Biochemist: The target is a DUF1364 domain-containing protein from Ralstonia mannitolilytica.

Target sequence: MTYRDRKLLSVIHELPCMNCGIHGMTQAAHRNEGKGMGIKTSDALVAALCVDCHRELDSGKNWLREERRDFWNRMYVKTMQQLIERGLIEVAK

Starting nanobody sequence: EVQLVESGGGLVQAGESLRLSCAASGSISDAPIAGWYRQPPGKQREGVAAIFNNDTKKYAESVKGRFAISKANAKNTVYLQMNSLRPEDTAVYYCKVERKSGDYWGQGTQVTVSS

Modelled complex:
């Protein structure tokens, strides 16, 4: 069962891009693993990236698949830190 | 491994211009994203401008129309032209280059704009 959370995705838009640090047009960039054949990636696995940085992740011509995965992972770590430190998500009581 | 060195900072009066340079110790032609951040006194570092592999440029709203980013791959250098400077532009300015192996940061150059 794949986790879905529309509230989480909407608060991602409020963050600056984790790569360029610029606000506006920030998207929820899902992890690419498991794509195809009807498989949907969990909404818990999103990185806050602007349109341009997201495009570079998806179509960077000089990068191996593993290098793109490592880039996404670095952005994901930053995204989780920002969500928690800004109080946009919190530990359930 | 790439080292980045910023230069061109200084003390200027409001309305004046400065041009920042970020010299890289190696090729930046394979760095799909390069940019400038700034850290105002007592505040967190924020993104100012970015330049992408396809020459797309992006700016923070507060600097649109005043700042212009560019790069010269032959010189391994990223530039930030800063016009119509304001006191709120006072900050340490850092360049950043995103490479396959991770991101690289310069040590920063101080820009101070007096009223």
């Amino acid at each position: 069962m794949t986790y879905r959370d529309r509230k989480l995705l909407s608060v991602i838009h409020e963050l600056p891009c984790m790569n360029c640090g610029i606000h506006g047009m920030t998207q929820a960039a899902h992890r690419n693993e498991g794509k195809g054949m009807g498989i949907k990636t969990s909404d818990a696995l999103v990185a806050a990236l602007c349109v341009d940085c997201h495009r570079e992740l998806d179509s960077g011509k000089n990068w191996l698949r593993e290098e793109r995965r490592d880039f996404w992972n670095r952005m994901y770590v930053k995204t989780m830190q920002q969500l928690i430190e800004r109080g946009l998500i919190e530990v359930a009581k | 491994e790439v080292q980045l060195v910023e230069s061109g900072g200084g003390l200027v009066q409001a309305g004046e211009s400065l041009r920042l340079s970020c010299a890289a110790s190696g090729s930046i032609s394979d760095a799909p994203i390069a940019g400038w951040y700034r850290q105002p006194p007592g505040k967190q570092r924020e993104g100012v401008a970015a330049i992408f592999n396809n020459d797309t440029k992006k700016y923070a709203e507060s600097v649109k129309g005043r700042f212009a980013i560019s790069k010269a791959n032959a010189k391994n250098t990223v530039y930030l032209q800063m016009n119509s400077l304001r006191p709120e532009d006072t900050a340490v300015y850092y360049c950043k280059v995103e490479r396959k192996s991770g991101d690289y940061w310069g040590q920063g150059t101080q820009v101070t704009v007096s009223s």

All structures and changes in binding here are computed predictions, not measurements.

Numbering each chain sequentially, how does the binder variant K58R+R99N compare in affinity with the starting design, our running best?

Structural biologist: K58, in CDR2, rests against target I22 and C50, while R99, in CDR3, only grazes target W63 and R74. Predicted affinity closely matches the running best, which stays. R58 trades the old packing for a salt bridge to target D52, and N99 makes a backbone hydrogen bond to target R74, so gains may offset losses.

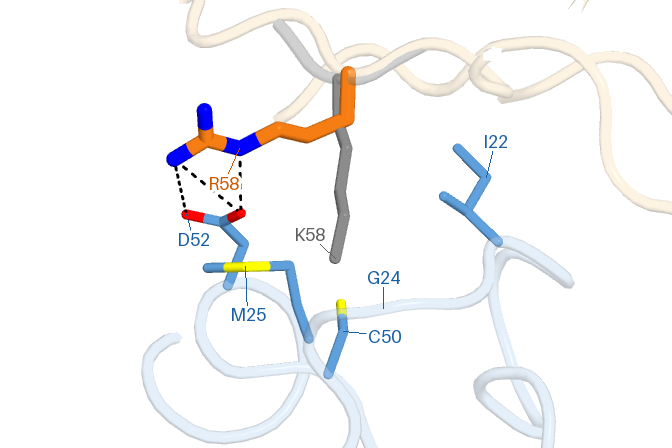
K58R, with the old side chain in gray, the new one in orange, and target residues including I22, C50 and D52 in blue. Each close-up shows one of several predicted models, with close polar atoms joined by dashes; only those that persist from model to model count as bonds in the text.

Biochemist: Does F52L+E98K make the binder less effective?

Structural biologist: Binder F52, in CDR2, lies against target D52 and C53; E98, in CDR3, contacts target F71 and forms a salt bridge with R74. No, it is predicted to be about equally effective, and is not kept. L52 retains only target D52. K98 packs against target N19 and F71 but sits near the like charge of K78. The contacts don't explain why losing the bridge costs so little.

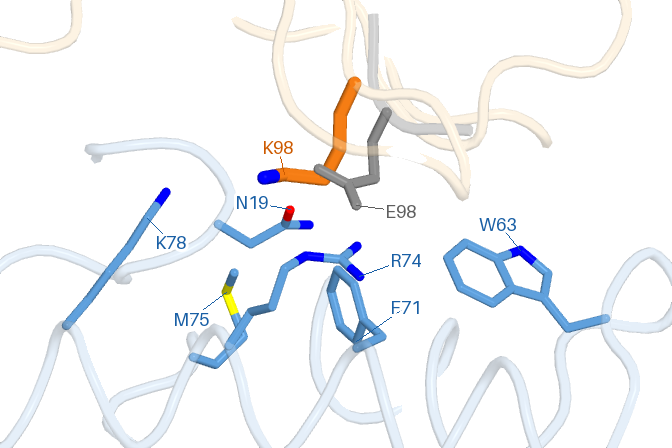
E98K, with target N19, F71, R74 and K78.

Biochemist: True or false: with K96L+K100V, the binder no longer binds as well as the running best.

Structural biologist: In CDR3, K96 hydrogen-bonds to the backbone and side chain of target N19, and K100 leans on target W63 and E67. True, predicted binding is far weaker. No reliable pose emerges. Leucine's side chain cannot supply those hydrogen bonds and valine lacks lysine's reach, so either mutation could be responsible.

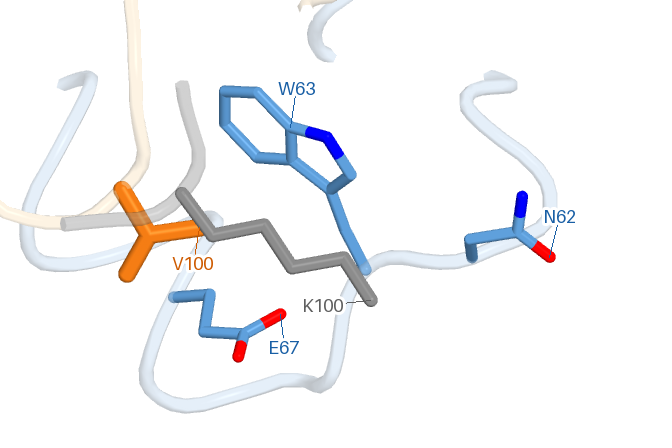
K100V, with target N62, W63 and E67.

Biochemist: Tell me whether the D103W variant gains or loses affinity.

Structural biologist: D103, in CDR3, forms a salt bridge with target K78. The variant loses a great deal of predicted affinity. It cannot be placed with confidence, but a bulky, uncharged ring probably makes a poor substitute for a carboxylate beside that lysine.

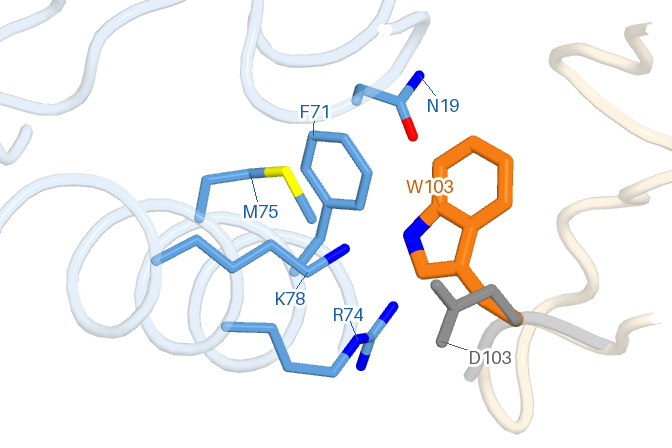
D103W laid onto the earlier design's pose, with target F71, R74, M75 and K78.

Biochemist: Does binding survive F52H+K100Q intact?

Structural biologist: Binder F52 covers target D52 and C53, and binder K100 meets target W63 and E67. No, modelled binding weakens sharply. The pose is too uncertain to give new contacts. Removing a positive charge near target E67 may hurt, as may the more polar ring at binder position 52.

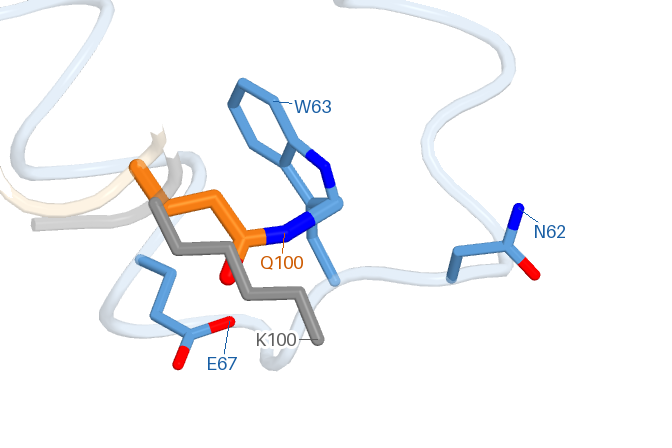
K100Q, with target N62, W63 and E67.

Biochemist: Is F52T+E98Q deleterious to binding?

Structural biologist: This replaces the ring against target D52 and C53 and the acid paired with target R74. No, it is predicted to be neutral, and the starting design remains the running best. T52 hardly reaches the target, but Q98 hydrogen-bonds to target N19 and packs against W63 and F71, which may compensate. Neither the ring nor that salt bridge appears indispensable.

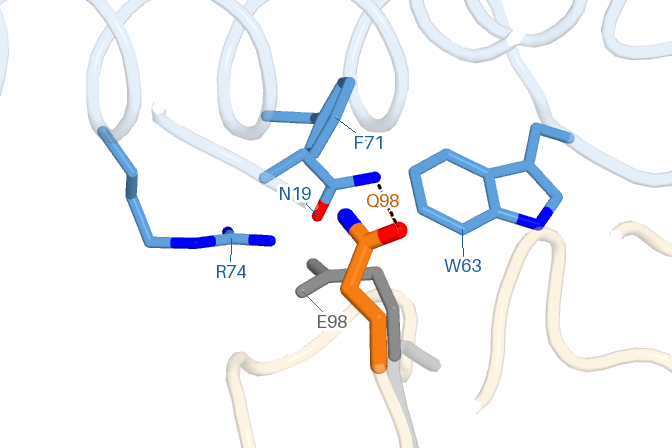
E98Q, with target N19, W63, F71 and R74.

Biochemist: How does I33V+S101G compare with the running best in affinity?

Structural biologist: I33, in CDR1, sits against target C53 and E56; S101, in CDR3, just brushes target R74. Computed affinity is much the same, so neither mutation is carried forward. V33 only skims target N19, G101 stays marginal, and binder G47 loses its backbone hydrogen bond with target G21. Why these losses are tolerated is unclear.

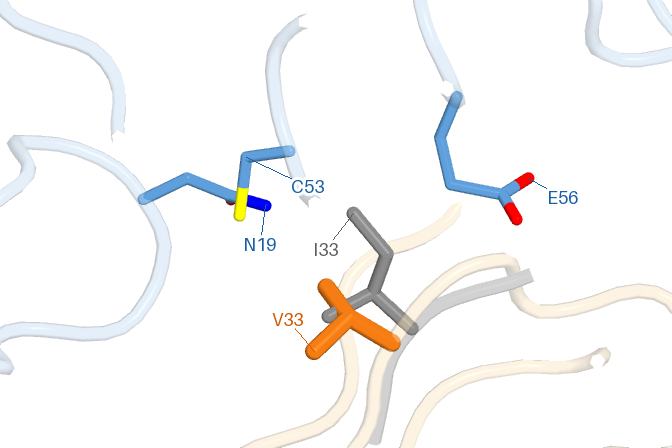
I33V, with target N19, C53 and E56.

Biochemist: Does F52M+S101R render the binder less effective?

Structural biologist: Binder F52 packs against target D52 and C53, whereas S101 has little contact with target R74. No, it is expected to bind equally well, leaving the running best unchanged. M52 preserves both contacts, plausibly because methionine is also sizeable and nonpolar, and R101 remains peripheral. Binder K100 gains a backbone hydrogen bond to target R74, while binder K96 loses its bond to the side chain of target N19.

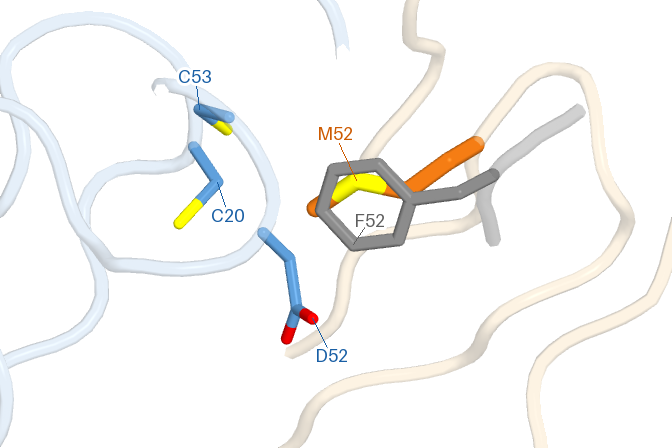
F52M, with target C20, D52 and C53.

Biochemist: True or false: with P32L+A50R, the binder falls behind the running best.

Structural biologist: P32, in CDR1, nestles against target E56 and W63; A50, in CDR2, lightly touches target C20 and I22. True, it is predicted to bind far less well. There is no dependable pose. Arginine may be too large for alanine's space, or losing proline's rigidity may disturb CDR1.

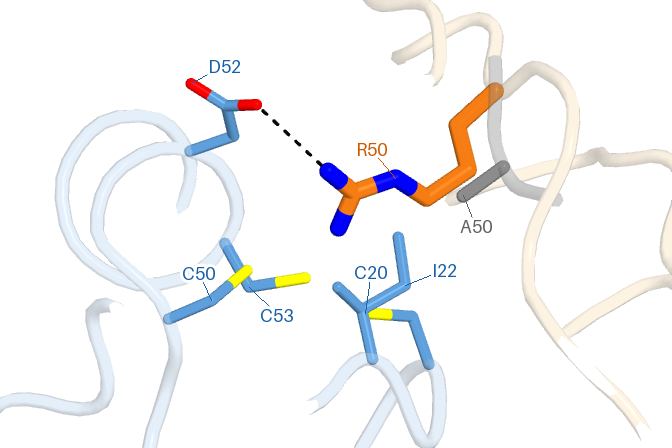
A50R, with target C20, I22, C50, D52 and C53.

Biochemist: Tell me whether D103E gains or loses affinity.

Structural biologist: Binder D103 pairs with target K78. The variant gains predicted affinity and becomes the running best. E103 forms salt bridges with both target R74 and K78, although binder K100 loses its packing against target W63. Glutamate's extra methylene probably lets the same charge reach both basic residues on this helix.

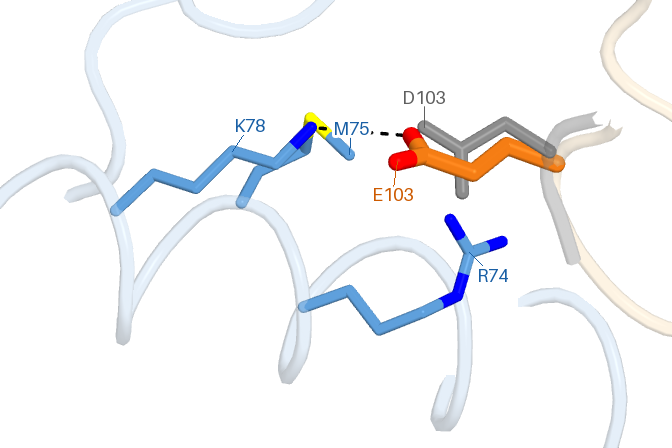
D103E, with target R74, M75 and K78.

Biochemist: With E103 in place, does binding survive Y59D+R99A intact?

Structural biologist: Y59, in CDR2, grazes target I22, and binder R99 grazes target R74. Yes, predicted binding is intact, though no better, so the pair is left behind. Both new residues stay at the fringe, which may explain the tolerance, and binder K100 regains target W63.

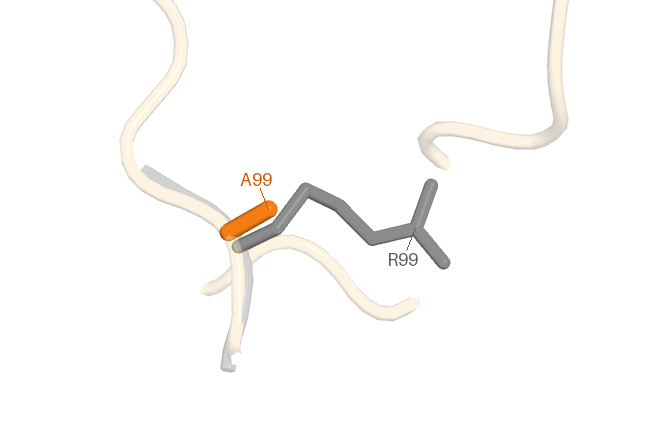
R99A, with no target residue close enough to be drawn.

Biochemist: Is R99I deleterious to binding?

Structural biologist: Binder R99 has only a glancing contact with target R74. No, the mutation is modelled as neutral, and the running best stands. I99 makes no consistent contact with the target. Together with the asparagine and alanine variants, this suggests the side chain here matters little.

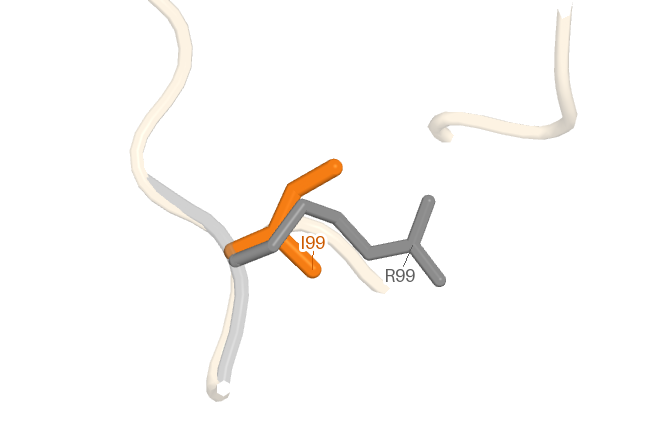
R99I, with no target residue near enough to show.

Biochemist: How does the affinity of T56Y+K58V compare with that of the running best?

Structural biologist: In CDR2, T56 scarcely meets target D52, and K58 lies along target I22 and C50. The variant falls far short in predicted affinity. Its placement is uncertain. Arginine is tolerated at 58, so that position may need length or positive charge, both absent in valine, but crowding by Y56 is also possible.

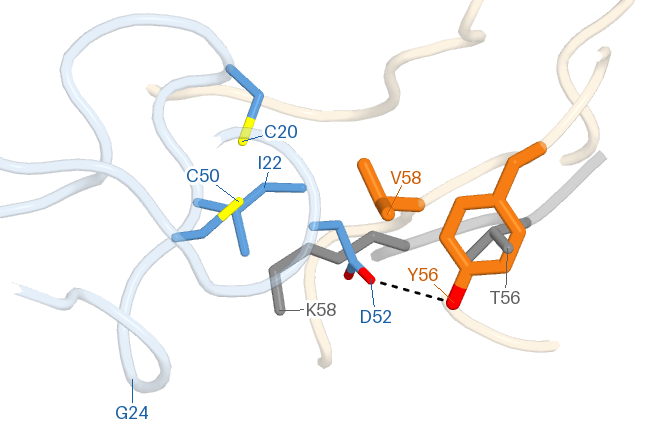
T56Y+K58V, with target C20, I22, C50 and D52.

Biochemist: Does Y59F+G102Y make the binder less effective?

Structural biologist: Y59 brushes target I22, and G102, in CDR3, brushes target R74. No, it is predicted to be more effective, and both mutations join E103 in the running best. Neither new ring makes much contact, so direct packing doesn't explain the gain. Binder S101 acquires a backbone hydrogen bond to target R74 and binder K100 loses contact with target N62, hinting at a shift in CDR3, but neither mutation can be credited alone.

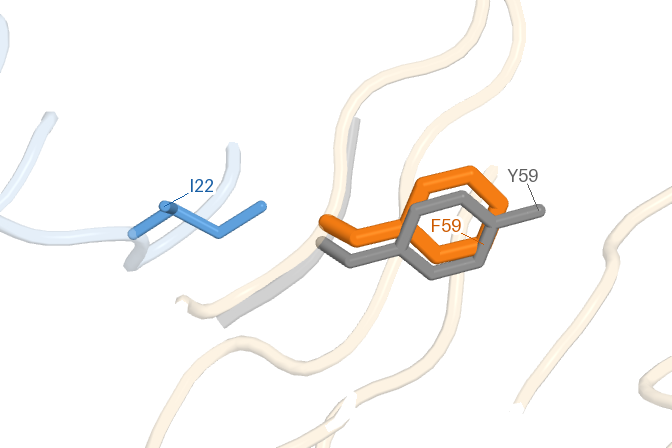
Y59F, with target I22.

Biochemist: True or false: with A50D+E98P, the binder no longer binds as well as the running best.

Structural biologist: Binder A50 sits just within reach of target C20 and I22, while E98 contacts target F71 and pairs with R74. True, computed binding is far worse. No trustworthy pose results. Since lysine and glutamine are tolerated at 98 in other variants, the lost bridge alone is an unlikely cause. Proline may distort the backbone, or aspartate may bury a charge at 50.

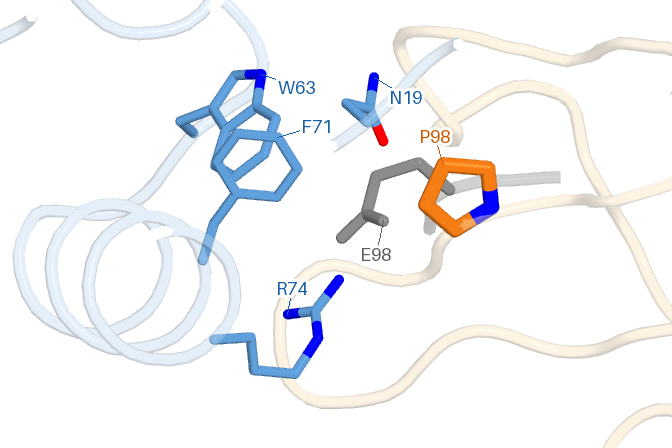
E98P, with target N19, W63, F71 and R74.

Biochemist: Tell me whether D30S+E103K gains or loses affinity.

Structural biologist: D30, in CDR1, hardly touches target N62, and E103 bridges target R74 and K78. The predicted loss of affinity is large. S30 makes a backbone hydrogen bond to target N62, but K103 gives up both bridges and puts a positive charge near target K78. Binder Y37 also loses its hold on target G21. The charge reversal is the likelier cause, though it isn't isolated here.

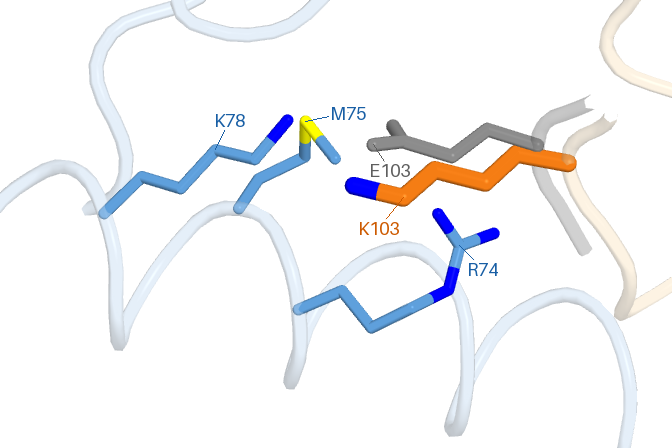
E103K, with target R74, M75 and K78.

Biochemist: Does binding survive I33M+Y102T intact?

Structural biologist: In the running best, I33 packs against target E56 and Y102 skims target R74. Yes, and predicted binding improves, so both mutations are kept. M33 settles against target N19 and C20, while T102 stays marginal. Binder K100 gains packing against target W63, a hydrogen bond to the backbone of target N62, and one from its own backbone to target R74. Flexible methionine may fit better than branched isoleucine, but an adjustment of CDR3 could matter as much.

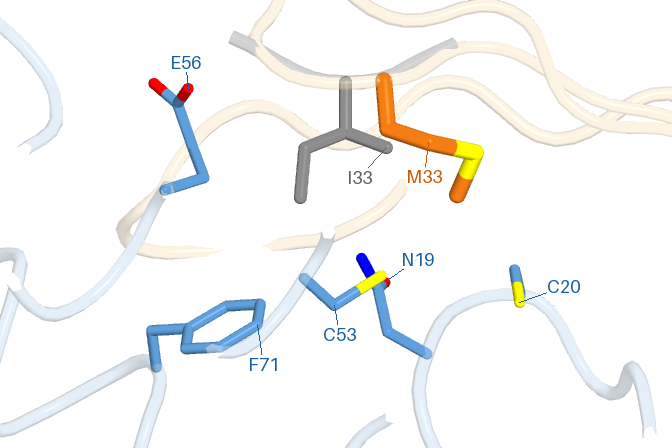
I33M, with target N19, C20, C53 and E56.

Biochemist: Which design is best overall?

Structural biologist: The one carrying I33M+Y59F+G102T+D103E. It is predicted to bind far better than the start, with a confidently modelled interface.

Final sequence: EVQLVESGGGLVQAGESLRLSCAASGSISDAPMAGWYRQPPGKQREGVAAIFNNDTKKFAESVKGRFAISKANAKNTVYLQMNSLRPEDTAVYYCKVERKSTEYWGQGTQVTVSS

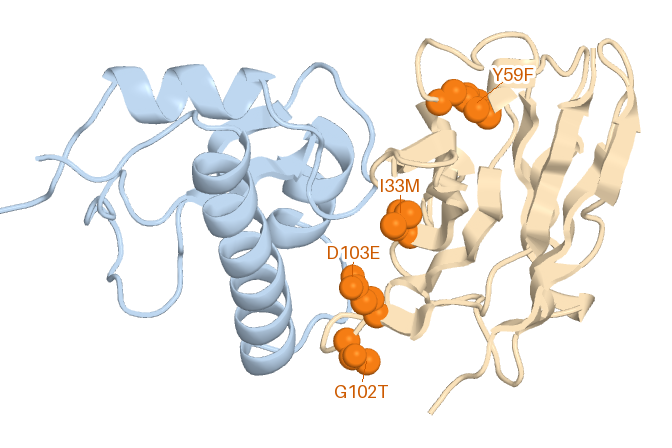
The final complex, with the target in pale blue, the binder in pale orange, and side chains that differ from the start as orange spheres.

Biochemist: What does this target want from a binder?

Structural biologist: Most clearly, the predictions favor an acid at binder position 103, preferably glutamate, facing target R74 and K78. They also favor keeping the hydrogen bonds from binder K96 and framework Y37 and G47 to the target loop spanning N19 to G21, although Y37 and G47 are never varied. Methionine at binder position 33 packs against that same loop.

Elsewhere on the binder, the better designs keep P32 against target E56 and W63, and long, positive side chains at 58, near target D52, and at 100, near target W63 and E67. Binder F52 and E98 contribute contacts but accept some substitutes, and position 99 is permissive. F59 and T102 belong to improved variants yet make little direct contact.

The predictions argue against tryptophan or lysine at binder position 103. More tentatively, since these mutations come only in pairs, they disfavor replacing the lysines at 58, 96 and 100 with shorter, uncharged residues, putting a charge at 50, or introducing leucine at 32, histidine at 52, tyrosine at 56 or proline at 98.